Q: The target is ferredoxin from Thermoprotei: MAKILYIDPKSCIACKACEVACEREHEGINHIDVYVIEDVGISVPYTCRHCENAPCVTVCPTKALYRSDNGVFVNYLKCIGCRQCVVACPFGIPKFLETFKVIVKCDLCRHRLMKNLPPACASTCPTEAISFVEEVEVSKIKRATEIAKIVEAVKAAGTLSYIRT

The starting binder is: MSNSEFARRMLRFFRRALARDFDDEDGLELVEEVSRVIREVYRRLVERVGPEEALRLMRRAFRRYPPEREPRAWLEAMRAAAEELIRFLLQ

Here is the predicted structure of the unmutated complex.
Amino acid sequence: MAKILYIDPKSCIACKACEVACEREHEGINHIDVYVIEDVGISVPYTCRHCENAPCVTVCPTKALYRSDNGVFVNYLKCIGCRQCVVACPFGIPKFLETFKVIVKCDLCRHRLMKNLPPACASTCPTEAISFVEEVEVSKIKRATEIAKIVEAVKAAGTLSYIRT
Amino acid sequence: MSNSEFARRMLRFFRRALARDFDDEDGLELVEEVSRVIREVYRRLVERVGPEEALRLMRRAFRRYPPEREPRAWLEAMRAAAEELIRFLLQ
Repeated sequence: MAKILYIDPKSCIACKACEVACEREHEGINHIDVYVIEDVGISVPYTCRHCENAPCVTVCPTKALYRSDNGVFVNYLKCIGCRQCVVACPFGIPKFLETFKVIVKCDLCRHRLMKNLPPACASTCPTEAISFVEEVEVSKIKRATEIAKIVEAVKAAGTLSYIRT
Repeated sequence: MSNSEFARRMLRFFRRALARDFDDEDGLELVEEVSRVIREVYRRLVERVGPEEALRLMRRAFRRYPPEREPRAWLEAMRAAAEELIRFLLQ
């Protein structure tokens, strides 16, 4: 059964543990960044979404970028540094490393997965704003979150009408 | 302090912890221990006030409690502050 990174920004407390854990696993280069948005009081862990129909895979002329299982990966031996994927990604994820002239991005911590360990960012996240779960579980997580909001609203209002509407 | 300043201080704190040991094993254990403490406090708050309010309270508490230079001392002080916050909410 395949697992994915699921990110719920509303649960993020901006502790930056995920950035440091990722950076430790990737020779000092983190592939997840936490954006703090003061106006709305949330923080967004931001990384590759490992898209099913990934534009970065489509435009890669050497097929250095490819999809396998539930992730999108880079074969660095095939990367020619053309940066077409930087342009194609609607989320701005791939980074071009000038030193090595290759593209880098989140790799789902495949080296950890081979040892039956979850990606480092999910492992260290204290509020489960980043979790590594089966796709079928994402629906359950979203439902639990929305039900909790309804329960809080009912407690604050002292009524059940919110739930019925 | 703002959530942005808290985030910057946490990043600086973790990087200092990792840089103090050439093999990084103690530093990584500290990162995971801080994460476990935060996770425990968060889950206890969620049981009392729900997830949205728990996060709000934790963010407010972090404004009052800046990271210290010494990783172990800060972890102990963070635990004490978290327990005090939970005790306060039980009143």

All structures and outcomes here are computed predictions, with no experiment behind them.

Round 1 makes N3→L and P51→R in the binder. N3, in helix 1, has a backbone hydrogen bond to target E38, while P51, in helix 3, has no lasting contact. Is the binder improved by these edits?

A: It appears so in the prediction, and both carry forward into the parent sequence. L3 keeps the backbone bond and adds nonpolar contact with target A14, V36, G41 and I42, while R51 hydrogen-bonds to target S11. Either could explain the gain.

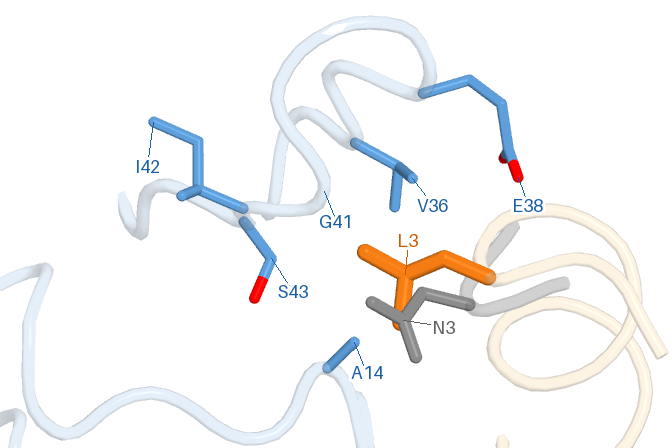
N3→L near target A14, V36, E38 and I42, with the old side chain gray, the new one orange and target residues blue. Dashes in these pictures mark polar contacts in a single prediction; the discussion ignores those that don't recur across predictions.

Q: Round 2 is M58→L, in helix 3, where methionine makes no steady target contact. Tell me whether the variant gains or loses affinity.

A: Neither; predicted affinity is unchanged, so the parent stays. L58 meets target I13, but trading one hydrophobic side chain for another seems to add little.

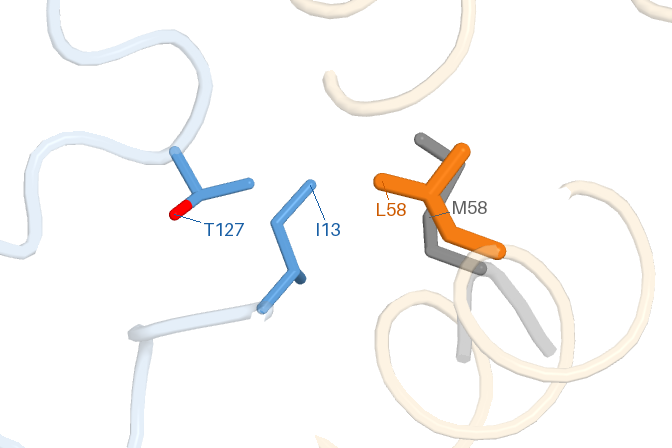
M58→L beside target I13 and T127.

Q: Round 3 is M78→N, in helix 4, also without steady target contact. Does it bring about stronger binding than the parent's?

A: Yes, much stronger binding is predicted, and the edit is kept. N78 makes no steady contact either. In helix 2, however, binder L28 now meets target E25, V31 meets target T124, and E32 forms a salt bridge with target R112. The effect may be indirect, through how the helices settle.

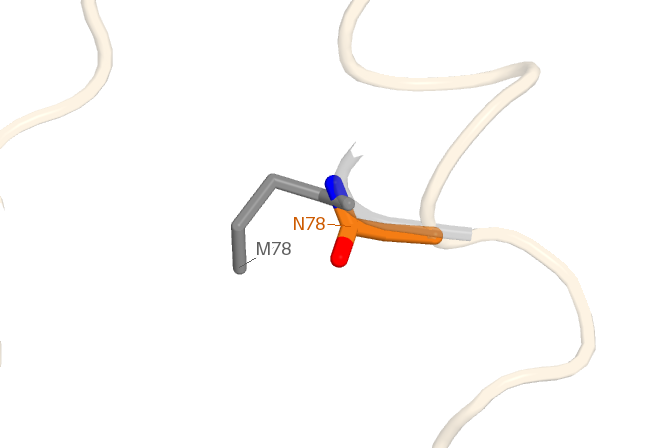
M78→N, with no target residue close enough to draw.

Q: Round 4 combines L18→V and L55→K. L18, in helix 1, rests against target V20 and R24, and L55, in helix 3, against target S11 and T127. Is this an upgrade?

A: No, more of a predicted sidegrade, and it is dropped. The binder shifts, V18 falls out of contact, and K55 stays by target S11 while bonding to the backbone of target K10. Losses and gains may cancel.

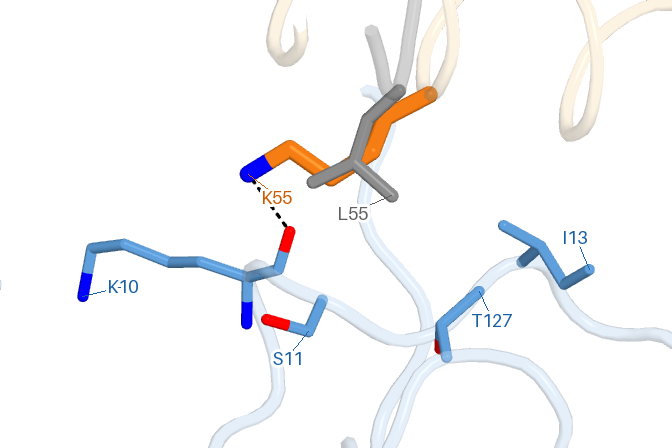
L55→K near target K10, S11 and T127.

Q: Round 5 tries L18→A with R39→K. R39, in helix 2, lies against target P126 and hydrogen-bonds to the backbone of target S123 and C125. What do these edits do to the strength of the complex?

A: Nothing notable in the model, so the parent stands. A18 only grazes target V20 and R24, and K39 keeps just the P126 contact. Neither the leucine's bulk nor the arginine's bonds seem essential.

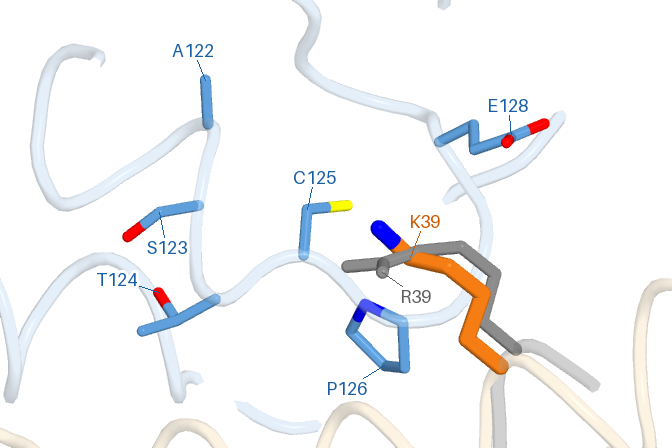
R39→K near target S123, C125 and P126.

Q: Round 6 is D26→E, at a loop position with no lasting target contact. Is the binder improved?

A: It appears not; predicted binding is unchanged, and D26 stays. Glutamate carries the same charge and finds no steady partner either.

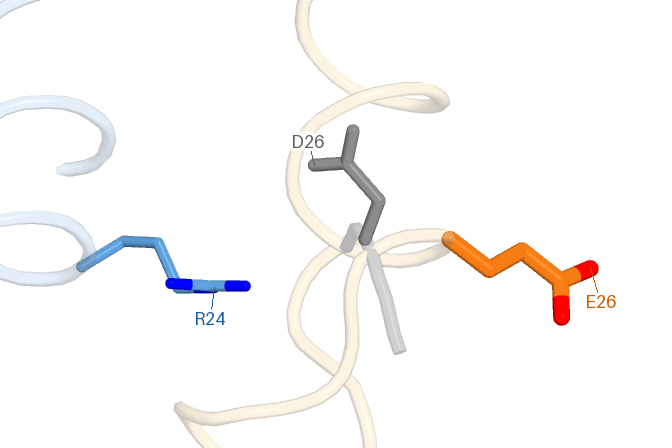
D26→E near target R24.

Q: Round 7 pairs L28→E with R51→E. L28 sits against target A21, E25 and A120, while R51 now has a salt bridge to target D8 as well as its S11 bond. Tell me whether affinity rises or falls.

A: It is predicted to fall, and both edits are dropped. The binder shifts, and E28 pairs with target R112 but lies near the like charge of target E25. E51 loses the arginine's contacts. Acids probably suit these spots poorly, though the blame cannot be divided.

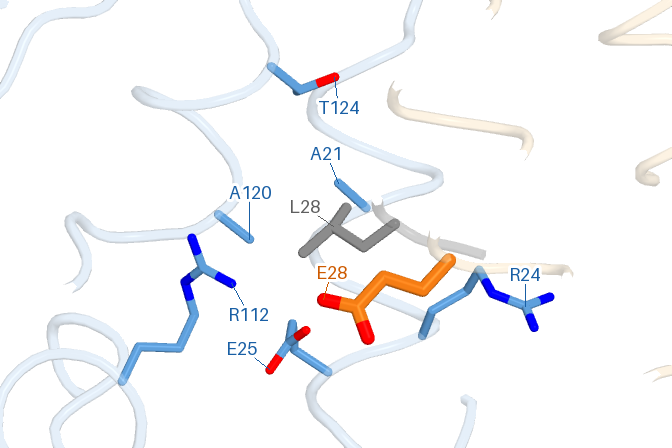
L28→E among target A21, E25, R112 and A120.

Q: Round 8 makes S2→N and F6→I. S2, just before helix 1, brushes target E38, and F6, within that helix, leans on target A14. Does stronger binding result?

A: No, predicted binding weakens sharply, so neither is kept. N2 touches target E38, but I6 loses hold of A14. The missing aromatic ring is a plausible cause, though untested alone.

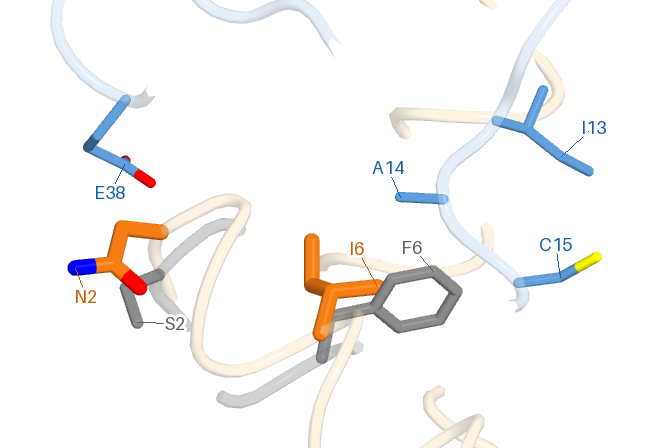
F6→I and S2→N near target A14 and E38.

Q: Round 9 is Y42→R, in helix 2, where tyrosine lies against target T127. Is it an upgrade?

A: Yes, a predicted upgrade, and it joins the parent. R42 keeps the T127 contact and hydrogen-bonds to the backbone of target P126, whose carbonyl likely suits a long, flexible donor. The binder also shifts: its V31 meets target A17, M58 meets target I13, and R39 pairs with target E128. Binder L3 gives up target A14, V36 and E38.

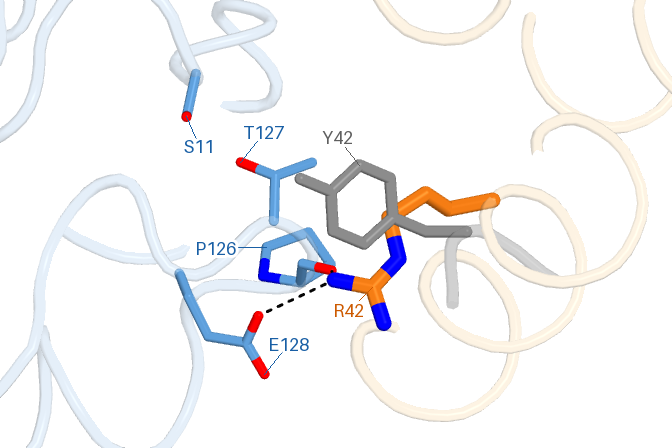
Y42→R beside target P126, T127 and E128.

Q: Round 10 combines F62→Y and E70→D. F62, in helix 3, covers target I13, A14 and C15, while loop residue E70 has no steady contact. What happens to the strength of the complex?

A: Nothing notable is predicted, and the parent remains. Y62 covers the same patch, presumably because the ring is preserved, and D70 stays out of contact.

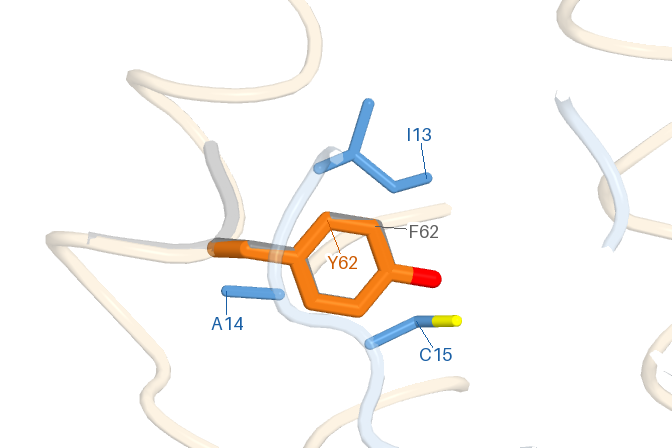
F62→Y against target I13, A14 and C15.

Q: Round 11 makes E52→D and N78→S. E52, in helix 3, has no lasting target contact, and N78 at this stage just skims target C15. Is the binder improved?

A: It appears not; the model shows no real change, and neither is adopted. Neither new residue holds the target. Position 52 stays acidic and 78 stays small and polar, which may explain the tolerance.

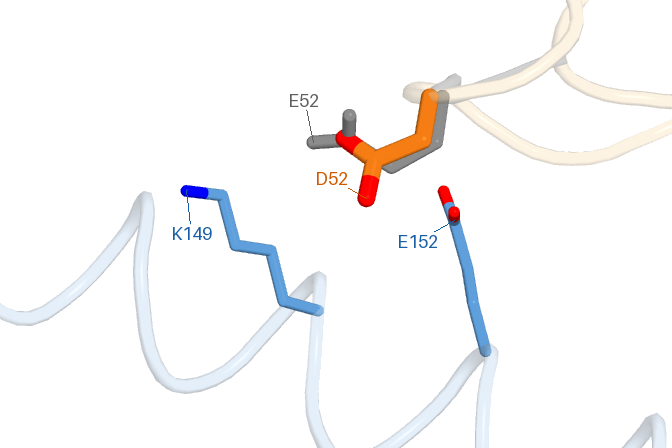
E52→D near target K149 and E152.

Q: Round 12 pairs E25→K, in a binder loop without steady contact, with R42→S, at the arginine touching target P126 and T127. Tell me whether the variant gains or loses affinity.

A: It loses heavily in the prediction and is discarded. The model cannot place the binder reliably, so there are no contacts to interpret. Serine is probably too short to replace the arginine, but the charge reversal could also matter.

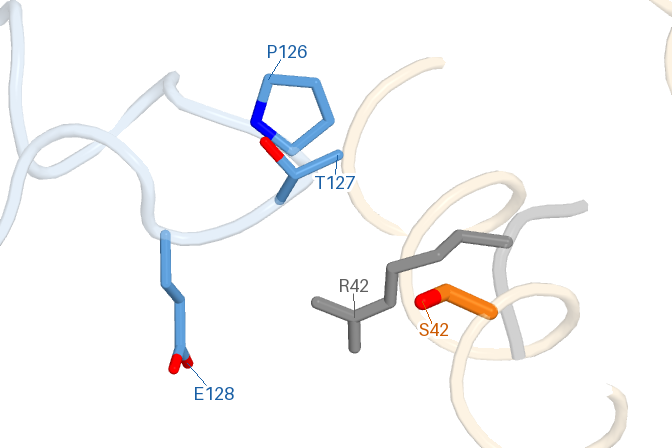
R42→S with target P126, T127 and E128.

Q: Round 13 is F62→L, at the ring covering target I13, A14 and C15. Does it bring about stronger binding than the parent's?

A: No, modelled binding is far weaker, and F62 stays. L62 hardly reaches target I13, and the binder shifts, restoring its L3 contacts but pulling M58 off I13 and V31 off target A17. Since tyrosine is tolerated, this patch seems to need a broad aromatic face.

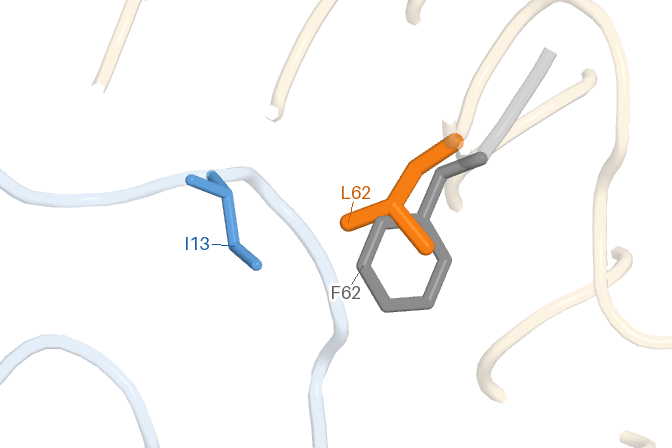
F62→L near target I13, with the old binder laid onto the new pose.

Q: Round 14 is E52→K, at the glutamate with no steady target contact. Is it an upgrade?

A: No, a large predicted downgrade, so it is dropped. K52 makes no steady contact either, yet the binder shifts and its R51 loses target S11. Direct contacts do not explain this. With aspartate tolerated, charge may matter, perhaps through repulsion from nearby target K149 or binder R51.

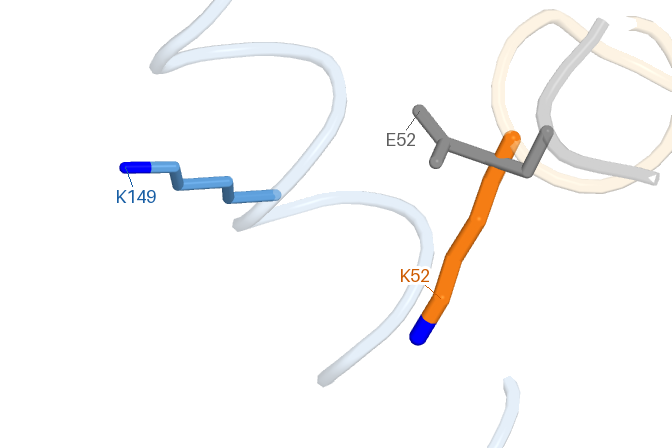
E52→K near target K149.

Q: Round 15 is W74→Q, in helix 4. The tryptophan hydrogen-bonds to the backbone of target C15 and lies across target K16, A17 and V20. What does the edit do to the complex?

A: It weakens it in the prediction, and W74 is retained. Q74 keeps the hydrogen bond and touches target K16 and V20, but loses A17. The ring's large nonpolar surface likely provides something the bond alone cannot.

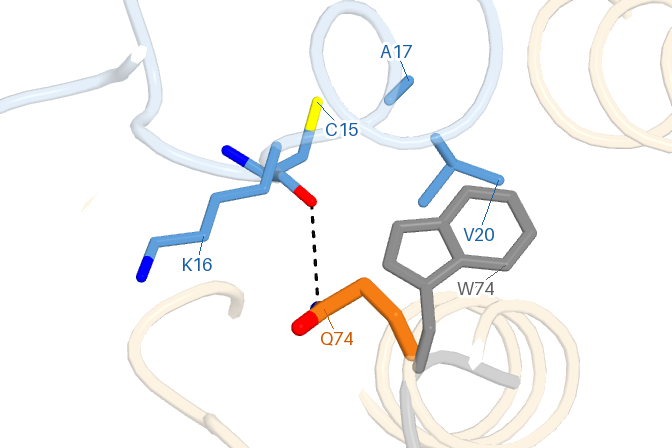
W74→Q beside target C15, K16, A17 and V20.

Q: Round 16 is R39→A. The arginine now bonds to the backbone of target C125, touches target P126 and pairs with target E128. Is the binder improved?

A: It appears not; predicted binding holds level, and the parent stays. A39 keeps only the P126 contact. As with lysine here, the arginine's polar bonds look dispensable, perhaps because water competes for them.

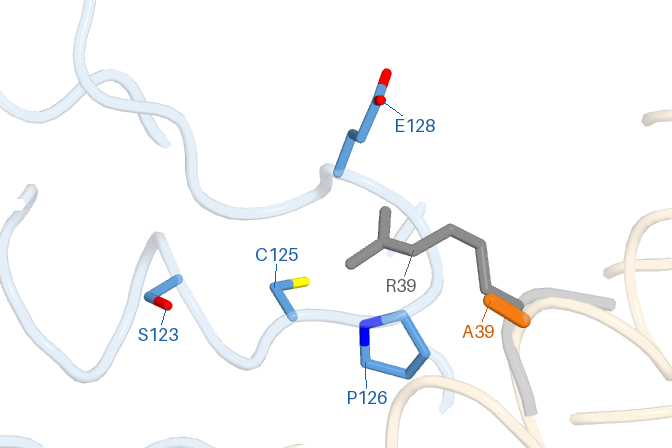
R39→A near target C125, P126 and E128.

Q: Round 17 is R69→H, in the loop before helix 4. R69 forms salt bridges with target E19 and E23 and touches target N30. Tell me whether affinity is gained or lost.

A: Neither, by the prediction, so R69 remains. H69 hydrogen-bonds to both glutamates, suggesting that a polar donor can stand in for a full charge.

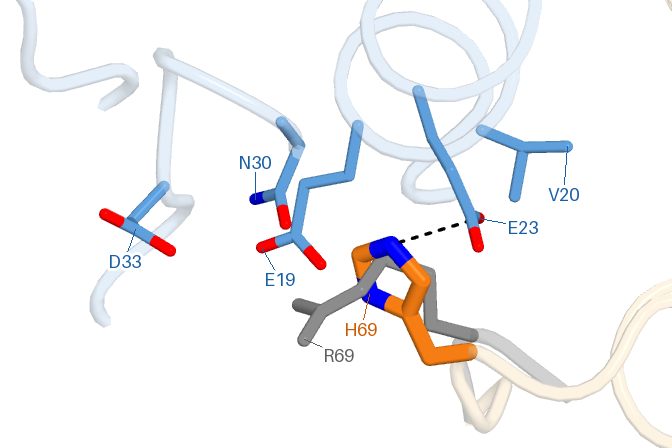
R69→H near target E19, E23 and N30.

Q: Round 18 combines E52→R, at the glutamate lacking steady contact, with R69→L, at the partner of target E19 and E23. Does stronger binding result?

A: No, computed binding weakens greatly, and both are rejected. The binder shifts, and neither new residue holds the target. Leucine cannot hydrogen-bond to the glutamates, but a positive charge at 52 is already harmful alone in round 14, so the cost of L69 is uncertain.

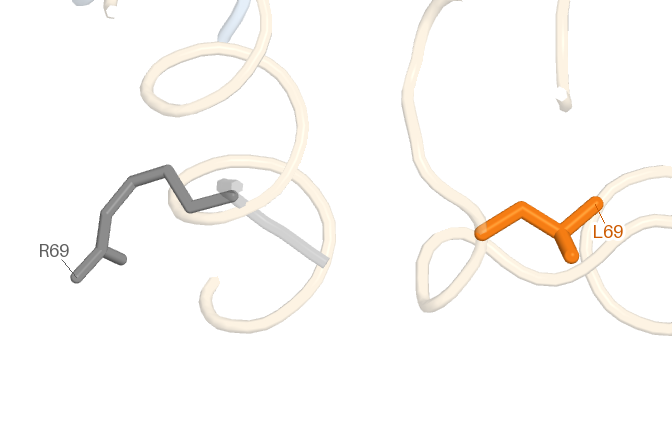
R69→L, with the old binder laid onto the new pose and no target residue close enough to draw.

Q: Which design is best overall?

A: The round 9 design, carrying N3→L, P51→R, M78→N and Y42→R. It is predicted to bind far better than the start, with a confidently modelled interface.

Its sequence is: MSLSEFARRMLRFFRRALARDFDDEDGLELVEEVSRVIREVRRRLVERVGREEALRLMRRAFRRYPPEREPRAWLEANRAAAEELIRFLLQ

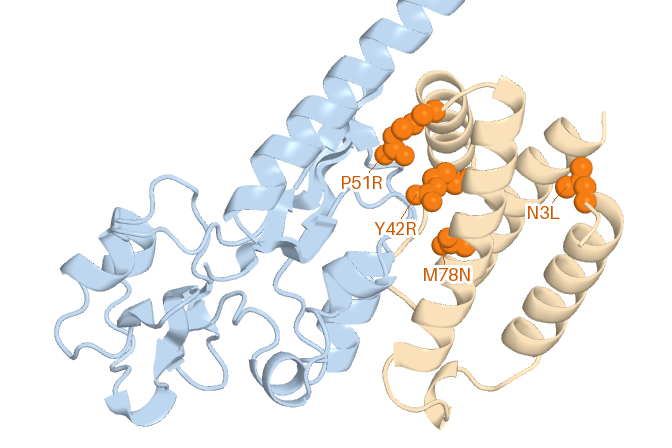
The final complex, with the target pale blue, the binder pale orange and side chains that differ from the start as orange spheres.

Q: What does this target want from a binder?

A: The predictions favor aromatic cover over the target stretch from I13 to V20, with phenylalanine or tyrosine at binder position 62 and tryptophan at 74. They favor arginine at 42, reaching the backbone of target P126, and a small polar residue at 78, which seems to act indirectly. Position 52 does best acidic, despite lacking steady contact.

With less certainty, they favor arginine or histidine at 69, facing target E19 and E23, along with F6, L28 and R51, which are only edited in pairs. Binder positions 18 and 39 tolerate smaller side chains, and the L3 contacts appear expendable.

They argue against replacing the rings at 62 or 74 with smaller side chains, putting a positive charge at 52, or making both 28 and 51 acidic near target E25 and D8.